The target was a nicotinamidase-related amidase from Ferrimonas.

Target sequence: MLKREQCALVVIDVQGKLASLMVDAEGLIQRLAVLIRGARLLDLPVVWVEQNPKGLGPTHPTLQAELEGLPCYHKMAFGCGAEPELLAAINQLGRNQLLLCGIETHVCVYQSARQLLEQGFQVEVVIDAVASRTEANRQLGLDKMQQLGASLTGIEMALFELTERCDDPVFKSVLALVK

Starting minibinder: GRLELSDRDREVFDTAQQAENVVQRLGRVIARLQREGQPISPELLQALRDLRRSRDGDEFRRNMRRFLRLAARNFSRDRLPFFFQFQMKRFGDV

This is the structural model for those sequences.
Amino acid sequence: MLKREQCALVVIDVQGKLASLMVDAEGLIQRLAVLIRGARLLDLPVVWVEQNPKGLGPTHPTLQAELEGLPCYHKMAFGCGAEPELLAAINQLGRNQLLLCGIETHVCVYQSARQLLEQGFQVEVVIDAVASRTEANRQLGLDKMQQLGASLTGIEMALFELTERCDDPVFKSVLALVK
Amino acid sequence: GRLELSDRDREVFDTAQQAENVVQRLGRVIARLQREGQPISPELLQALRDLRRSRDGDEFRRNMRRFLRLAARNFSRDRLPFFFQFQMKRFGDV
Repeated sequence: MLKREQCALVVIDVQGKLASLMVDAEGLIQRLAVLIRGARLLDLPVVWVEQNPKGLGPTHPTLQAELEGLPCYHKMAFGCGAEPELLAAINQLGRNQLLLCGIETHVCVYQSARQLLEQGFQVEVVIDAVASRTEANRQLGLDKMQQLGASLTGIEMALFELTERCDDPVFKSVLALVK
Repeated sequence: GRLELSDRDREVFDTAQQAENVVQRLGRVIARLQREGQPISPELLQALRDLRRSRDGDEFRRNMRRFLRLAARNFSRDRLPFFFQFQMKRFGDV
């Protein structure tokens, strides 16, 4: 079960023009914004990642606003676990449970999940917060990650699991985000 | 958790929860290597159980060093992920 004190969110490569090519790109950005807000409300560390920003440009402006004040980590490797400085930062969080979101499901998300599972993390892929340029590739990535031992979750499912109780002071704020 | 940390232990971990999280991750790595067909010595499995049962920081440090040393002998270096090697360096007077 996900626990606020054991969990962190990893936001992978939701950059500019590439993000606009994803299936349901506008919906994806709004769902990612909700997930990031929810994670920050719950005091989860949020790891902000960009792939080759010289080539792919910066994170989508809507998500930049939600990630304000957090360090942005750059990678040239497709997977977060193959970039030494980024893996060191993730390890330094002291968290066992990683929620993965971002793009593309079958490339950077998939390779990150595989590598982080190898490092002994519990990996949970947020299925309504990942996308690819085709639905077939999104589903292929999800199927592969699950076969490798990642769990699948959703934004609402993860946020309520982390909230745990309806008498928690944070509950009404989380509910307002997902309604 | 059951693990209690002293001020000395804070040089390595900020909280007992962080220490328990490291042990859980090491256990997941061992379980994955076992599922991949790597032989696991009974002594290494016992060292992991002893590590999980550590009650204070001194016992934890001794058990961690023993566990990591046995793991280094049980597996080729190429099989151990970076997280494992990082812990070996962190506890590296073994």

All structures and changes in binding described here were computed predictions, not measurements.

## Step 1: R25Y and R28L

Both arginines sat on binder helix 2. Arg25 hydrogen-bonded to the target's Asn91 and Gln119 backbone and lay against Asn96, Gly120 and Phe121, while Arg28 also touched Gly120. The variant was predicted to bind far worse than the starting design, which remained the running best. It could not be placed reliably on the target, so neither new side chain could be judged separately.

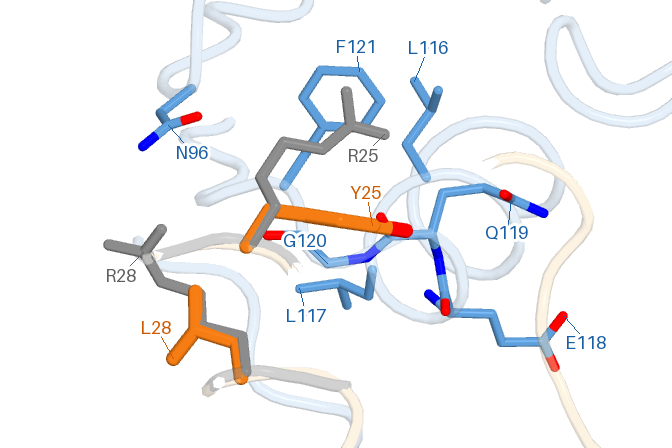
R25Y and R28L laid onto the earlier pose, with old side chains in gray, new ones in orange and target residues, including Asn96, Gly120 and Phe121, in blue. In every panel, a dashed line is a polar contact in that particular model; a bond that most other predictions lack is treated as absent in the text.

## Step 2: V22Y and Q24S

On helix 2, Val22 only grazed target Asn96, and Gln24 hydrogen-bonded to it. The pair was far superior by the score and became the running best. Ser24 kept that bond, while Tyr22 bonded to the target's Asn91 backbone and rested against Gly94. Binder Gln17 and Asn21 reached target Glu5, although Asn21 lost its backbone bond to Asn96. The tyrosine's reach and hydroxyl plausibly helped, but this step did not separate the mutations.

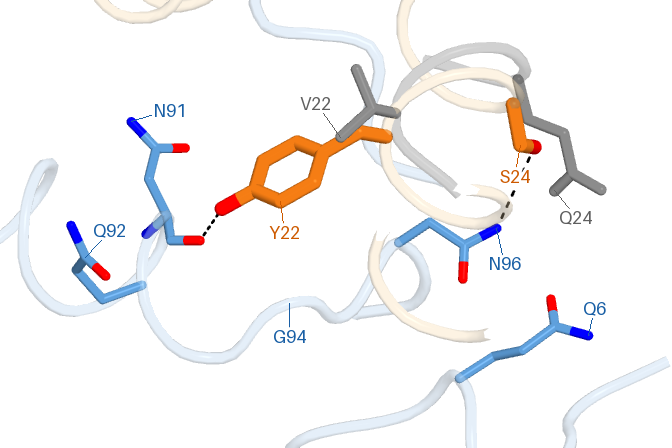
V22Y and Q24S beside target Asn91, Gly94 and Asn96.

## Step 3: S24E and R52E

Binder Ser24 bonded to target Asn96, whereas Arg52, on helix 3, had no lasting contact with the target. Together the mutations were predicted to boost binding, and both were carried forward. Glu24 bridged target Gln6 and Asn96, and Glu52 stayed out of contact. A carboxylate suits those two amide donors, though the charge reversal at position 52 may also have contributed.

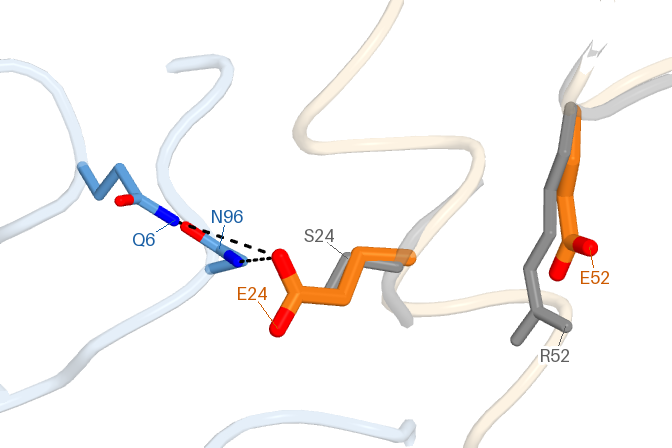
S24E and R52E, shown with target Gln6 and Asn96.

## Step 4: E24Q and R90L

Binder Glu24 held target Gln6 and Asn96, and Arg90, on helix 5, brushed target Gln92. This variant was far inferior to the running best by the score. Gln24 bonded only to Asn96, and Leu90 made no stable contact. The binder also lost its contacts with target Glu5 and its Tyr22 bond to target Asn91. Neutralizing position 24 may have unsettled helix 2, but either mutation could have been responsible.

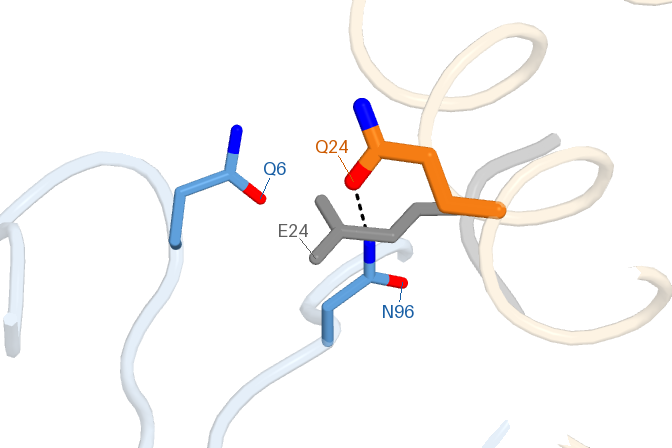
E24Q next to target Gln6 and Asn96.

## Step 5: R25F

Binder Arg25, which bonded to target Asn91 and Gln119 and lay across Asn96, Gly120 and Phe121, was now changed alone. Phenylalanine was predicted to diminish binding greatly and was dropped. As with the earlier variant carrying tyrosine here, no dependable binding mode emerged. A rigid ring probably fits poorly where a slender, flexible chain had lain.

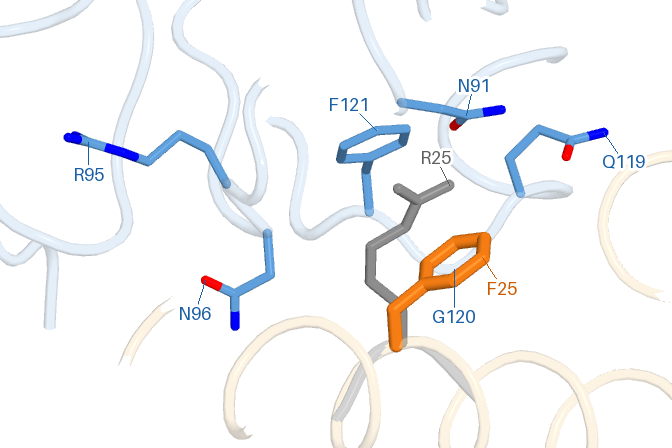
R25F laid onto the earlier pose, among target Asn91, Asn96, Gln119, Gly120 and Phe121.

## Step 6: E24K and F83I

Binder Glu24 bridged target Gln6 and Asn96, while Phe83, on helix 5, bonded through its backbone to target Gln119. The variant was predicted to bind much worse, and the running best stood. Ile83 preserved the backbone bond, but Lys24 bonded only to Gln6, and binder Arg28 left target Gln122. A positive charge may be unwelcome so near the arginines of helix 2, although a cost from Ile83 could not be excluded.

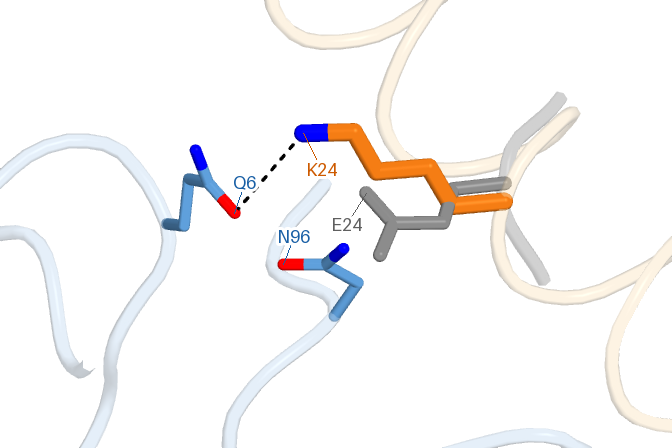
E24K with target Gln6 and Asn96.

## Step 7: N21L and F82I

Asn21, on helix 2, bonded to the target backbone at Glu5 and Gly94 and nestled against Gln6 and Asn96. Phe82, on helix 5, touched target Leu87. By the score, the double mutant was far inferior and was set aside. Ile82 kept Leu87 and added target Gln119, but Leu21 contacted only Asn96, and binder Gln17 and Tyr22 lost contacts. The missing amide was a likely cause, since leucine's side chain cannot hydrogen-bond.

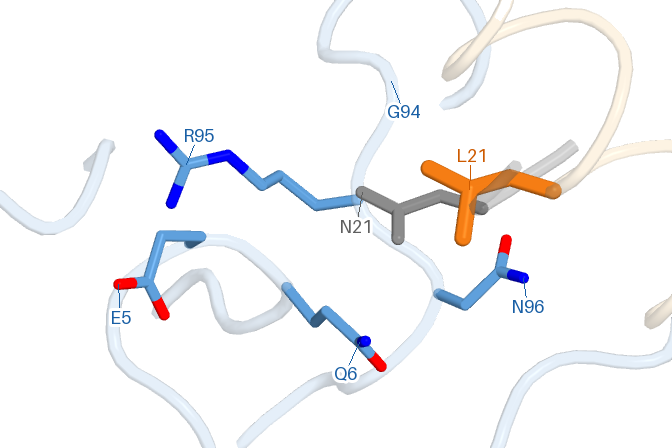
N21L amid target Glu5, Gln6, Gly94 and Asn96.

## Step 8: E24T and F83H

These mutations replaced binder Glu24, partner to target Gln6 and Asn96, and binder Phe83, whose backbone bonded to target Gln119. They were predicted to diminish binding sharply, and neither was kept. Thr24 scarcely reached Asn96, and His83 only skimmed target Asn91 and Gln119. The contacts with target Glu5 and the bond from binder Tyr22 to Asn91 also disappeared, suggesting that both helices had loosened.

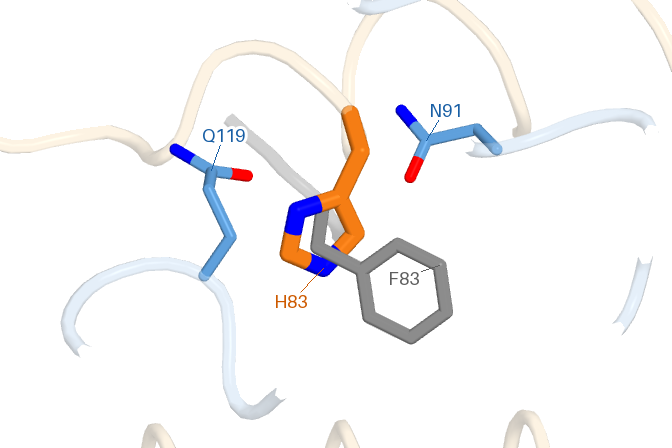
F83H near target Asn91 and Gln119.

## Step 9: R25M and F83L

Binder Arg25 combined packing with hydrogen bonds to target Asn91 and Gln119, and the binder's Phe83 backbone also bonded to Gln119. Predicted binding was about the same, so the running best was retained. Met25 lost both bonds yet still lay against target Asn96, Gly120 and Phe121. Leu83 kept the backbone bond, and binder Phe82 and Phe86 gained contacts with target Ala88 and Gln92, respectively. Flexible packing may be the main need at position 25, unless those gains masked a loss.

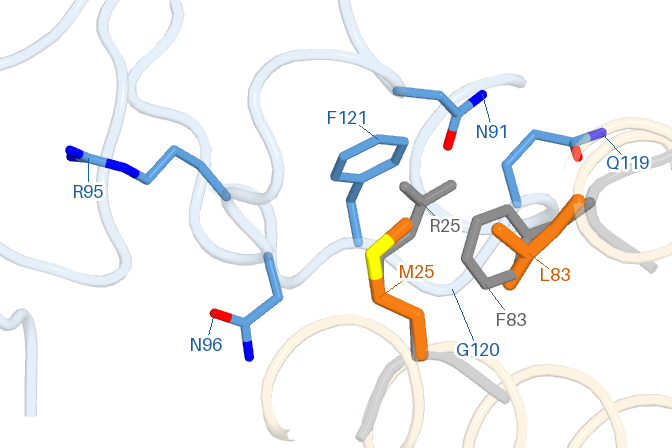
R25M and F83L with target Asn91, Asn96, Gln119, Gly120 and Phe121.

## Step 10: R28Y and R32K

Farther along helix 2, Arg28 bonded to the target's Gly120 backbone and touched Gln122, while Arg32 lay against target Glu118 and bonded to its backbone. The variant was predicted to bind far worse and was discarded. No trustworthy complex was obtained. Arginine's reach and multiple donors may suit these backbone carbonyls, but the cost could not be assigned to either mutation.

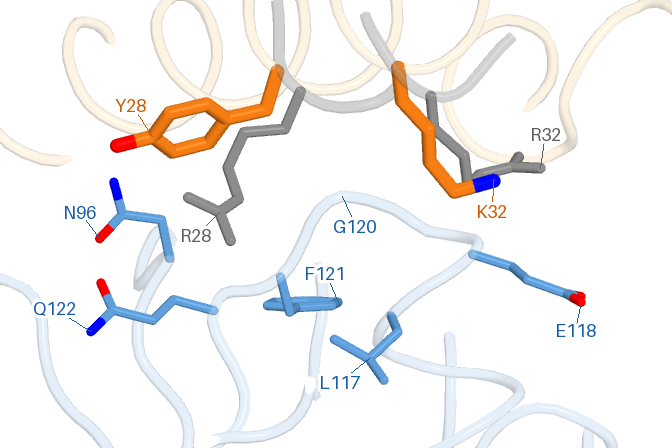
R28Y and R32K laid onto the earlier pose, by target Glu118, Gly120 and Gln122.

## Step 11: E24D and R25M

Of these helix 2 neighbors, Glu24 bonded to target Gln6 and Asn96, and Arg25 to target Asn91 and Gln119. The result was roughly level by the score, leaving the running best in place. Asp24 bonded only to Asn96, Met25 again preserved the packing, and binder Arg28 lost its bond to target Gly120 and its contact with Gln122. Since a shorter acid was tolerated in this pair, negative charge at position 24 may matter more than bridging both amides.

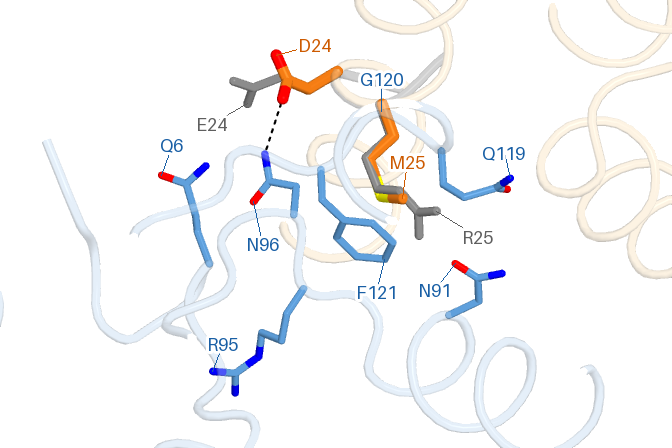
E24D and R25M alongside target Gln6, Asn91, Asn96 and Phe121.

## Step 12: F86W

Phe86, on binder helix 5, rested against target Asn91. With tryptophan there, the design was predicted to bind better and became the running best. Trp86 covered target Ala88, Asn91 and Gln92. The larger indole probably buried more of this helical surface, without needing a new hydrogen bond.

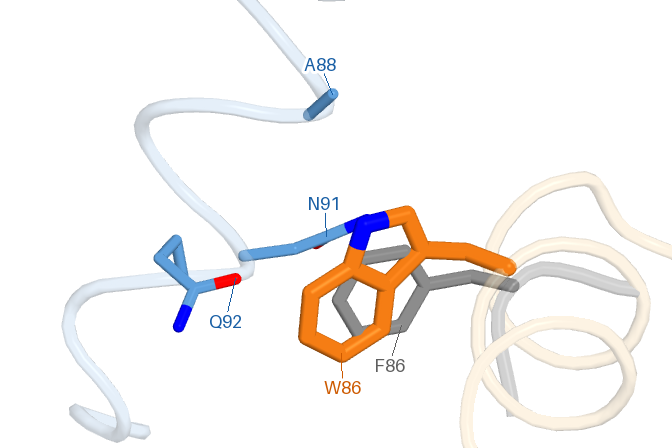
F86W against target Ala88, Asn91 and Gln92.

## Step 13: Y22F

In the new running best, binder Tyr22 lay against target Gly94 and bonded to the backbone of both Asn91 and Gly94. Removing its hydroxyl was predicted to diminish binding greatly, so tyrosine stayed. Phe22 had no persistent contact, and binder Val29 and Trp86 lost touch with target Gln119 and Gln92, respectively. The hydroxyl's bonds apparently held the ring on the target.

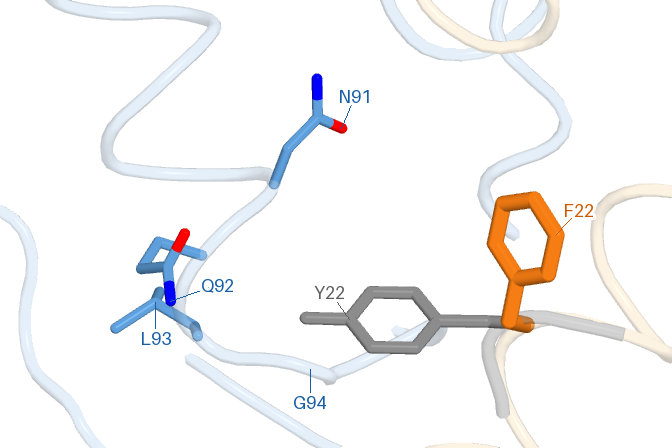
Y22F beside target Asn91, Gln92, Leu93 and Gly94.

## Step 14: N21Y

Binder Asn21 linked the target backbone at Glu5 and Gly94 while touching Gln6 and Asn96. Tyrosine proved far inferior by the score and was not adopted. It still touched Gln6 and Asn96 and bonded to the latter through its backbone, but both original links vanished, as did the bond from binder Tyr22 to Gly94. A bulky ring probably cannot reproduce a small amide's geometry between these two loops.

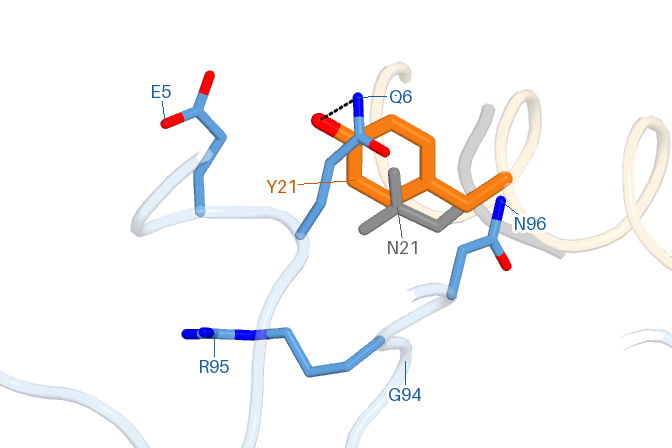
N21Y among target Glu5, Gln6, Gly94 and Asn96.

## Step 15: R90W

Arg90, on binder helix 5, made only glancing contact with target Gln92. The mutant was predicted to bind much worse than the running best. Trp90 found no steady partner, binder Tyr22 lost its bond to target Gly94, and binder Trp86 slipped off Gln92. Arg90's own contacts did not explain so large an effect, which may have been indirect.

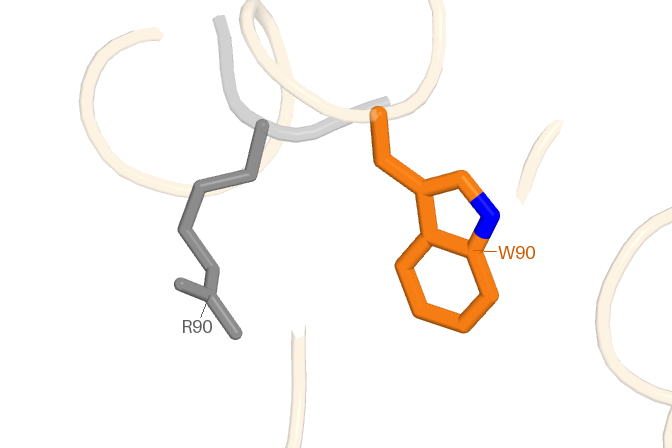
R90W with the old binder laid onto the new pose and no target residue close enough to draw.

## Step 16: Y22F and P81A

Binder Tyr22 bonded to the target backbone at Asn91 and Gly94, whereas Pro81, in the loop before helix 5, had no consistent contact. The combination was far inferior by the score and was rejected. Phe22 merely grazed target Asn96, and the contacts with target Glu5 were lost. New bonds from binder Gln18 to target Leu93 and from binder Phe82 to target Gln119 did not compensate. Given step 13, the missing hydroxyl was probably explanation enough.

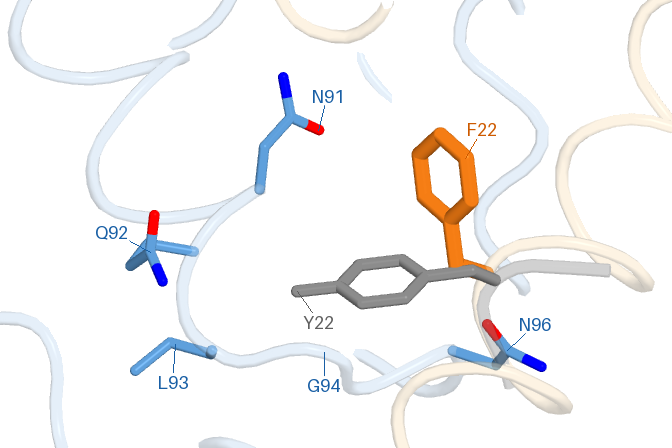
Y22F with target Asn91, Gly94 and Asn96.

## Step 17: N21L

Binder Asn21, bonded to the target's Glu5 and Gly94 backbone, became leucine, this time with no accompanying mutation. The change was predicted to diminish binding severely and was not kept. Like tyrosine, Leu21 touched target Gln6 and Asn96 and made a backbone bond to Asn96, but lost both original bonds. Binder Tyr22, Arg25 and Arg28 also shed contacts. Because leucine is close to asparagine in size, this pointed to the amide's hydrogen bonding as the important feature.

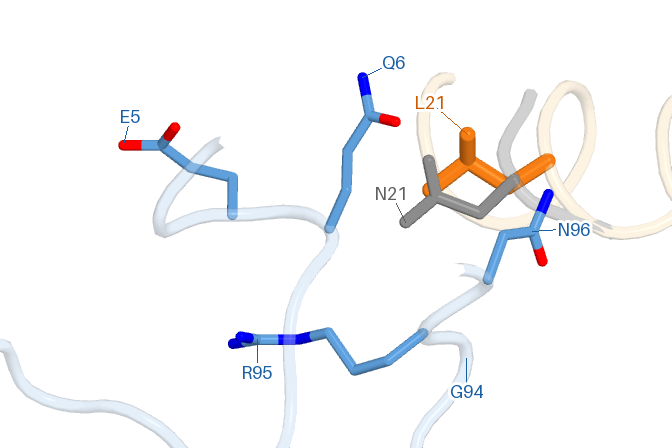
N21L next to target Glu5, Gln6, Gly94 and Asn96.

## The final design and what the target favors

The best design overall came from step 12. It carried V22Y, Q24E (by way of serine), R52E and F86W, had a confidently modelled interface, and was predicted to bind far better than the start.

Final sequence: GRLELSDRDREVFDTAQQAENYVERLGRVIARLQREGQPISPELLQALRDLERSRDGDEFRRNMRRFLRLAARNFSRDRLPFFFQWQMKRFGDV

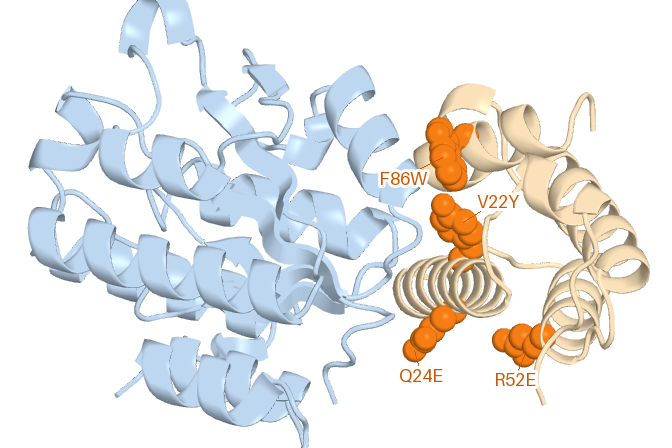
The final complex, with the target in pale blue, the binder in pale orange and side chains that differ from the start as orange spheres.

The predictions favored a binder whose helix 2 hydrogen-bonds to the target's exposed backbone. That meant a small amide at position 21 for target Glu5 and Gly94, and tyrosine at 22 for target Asn91 and Gly94. Less directly, paired mutations supported an acid at 24, facing target Gln6 and Asn96, and arginines at 28 and 32, beside target Gly120 and Glu118. Position 25 suited a long, flexible chain, arginine or methionine, over target Asn96, Gly120 and Phe121.

On helix 5, the predictions favored tryptophan at 86 across target Ala88, Asn91 and Gln92, with binder Phe82 on target Leu87 and the backbone at 83 bonded to target Gln119. They argued against leucine or tyrosine at 21, losing the hydroxyl at 22, aromatic rings at 25 and tryptophan at 90. Added hydrophobic surface helped predicted binding where it extended existing packing, but not where it replaced hydrogen bonds.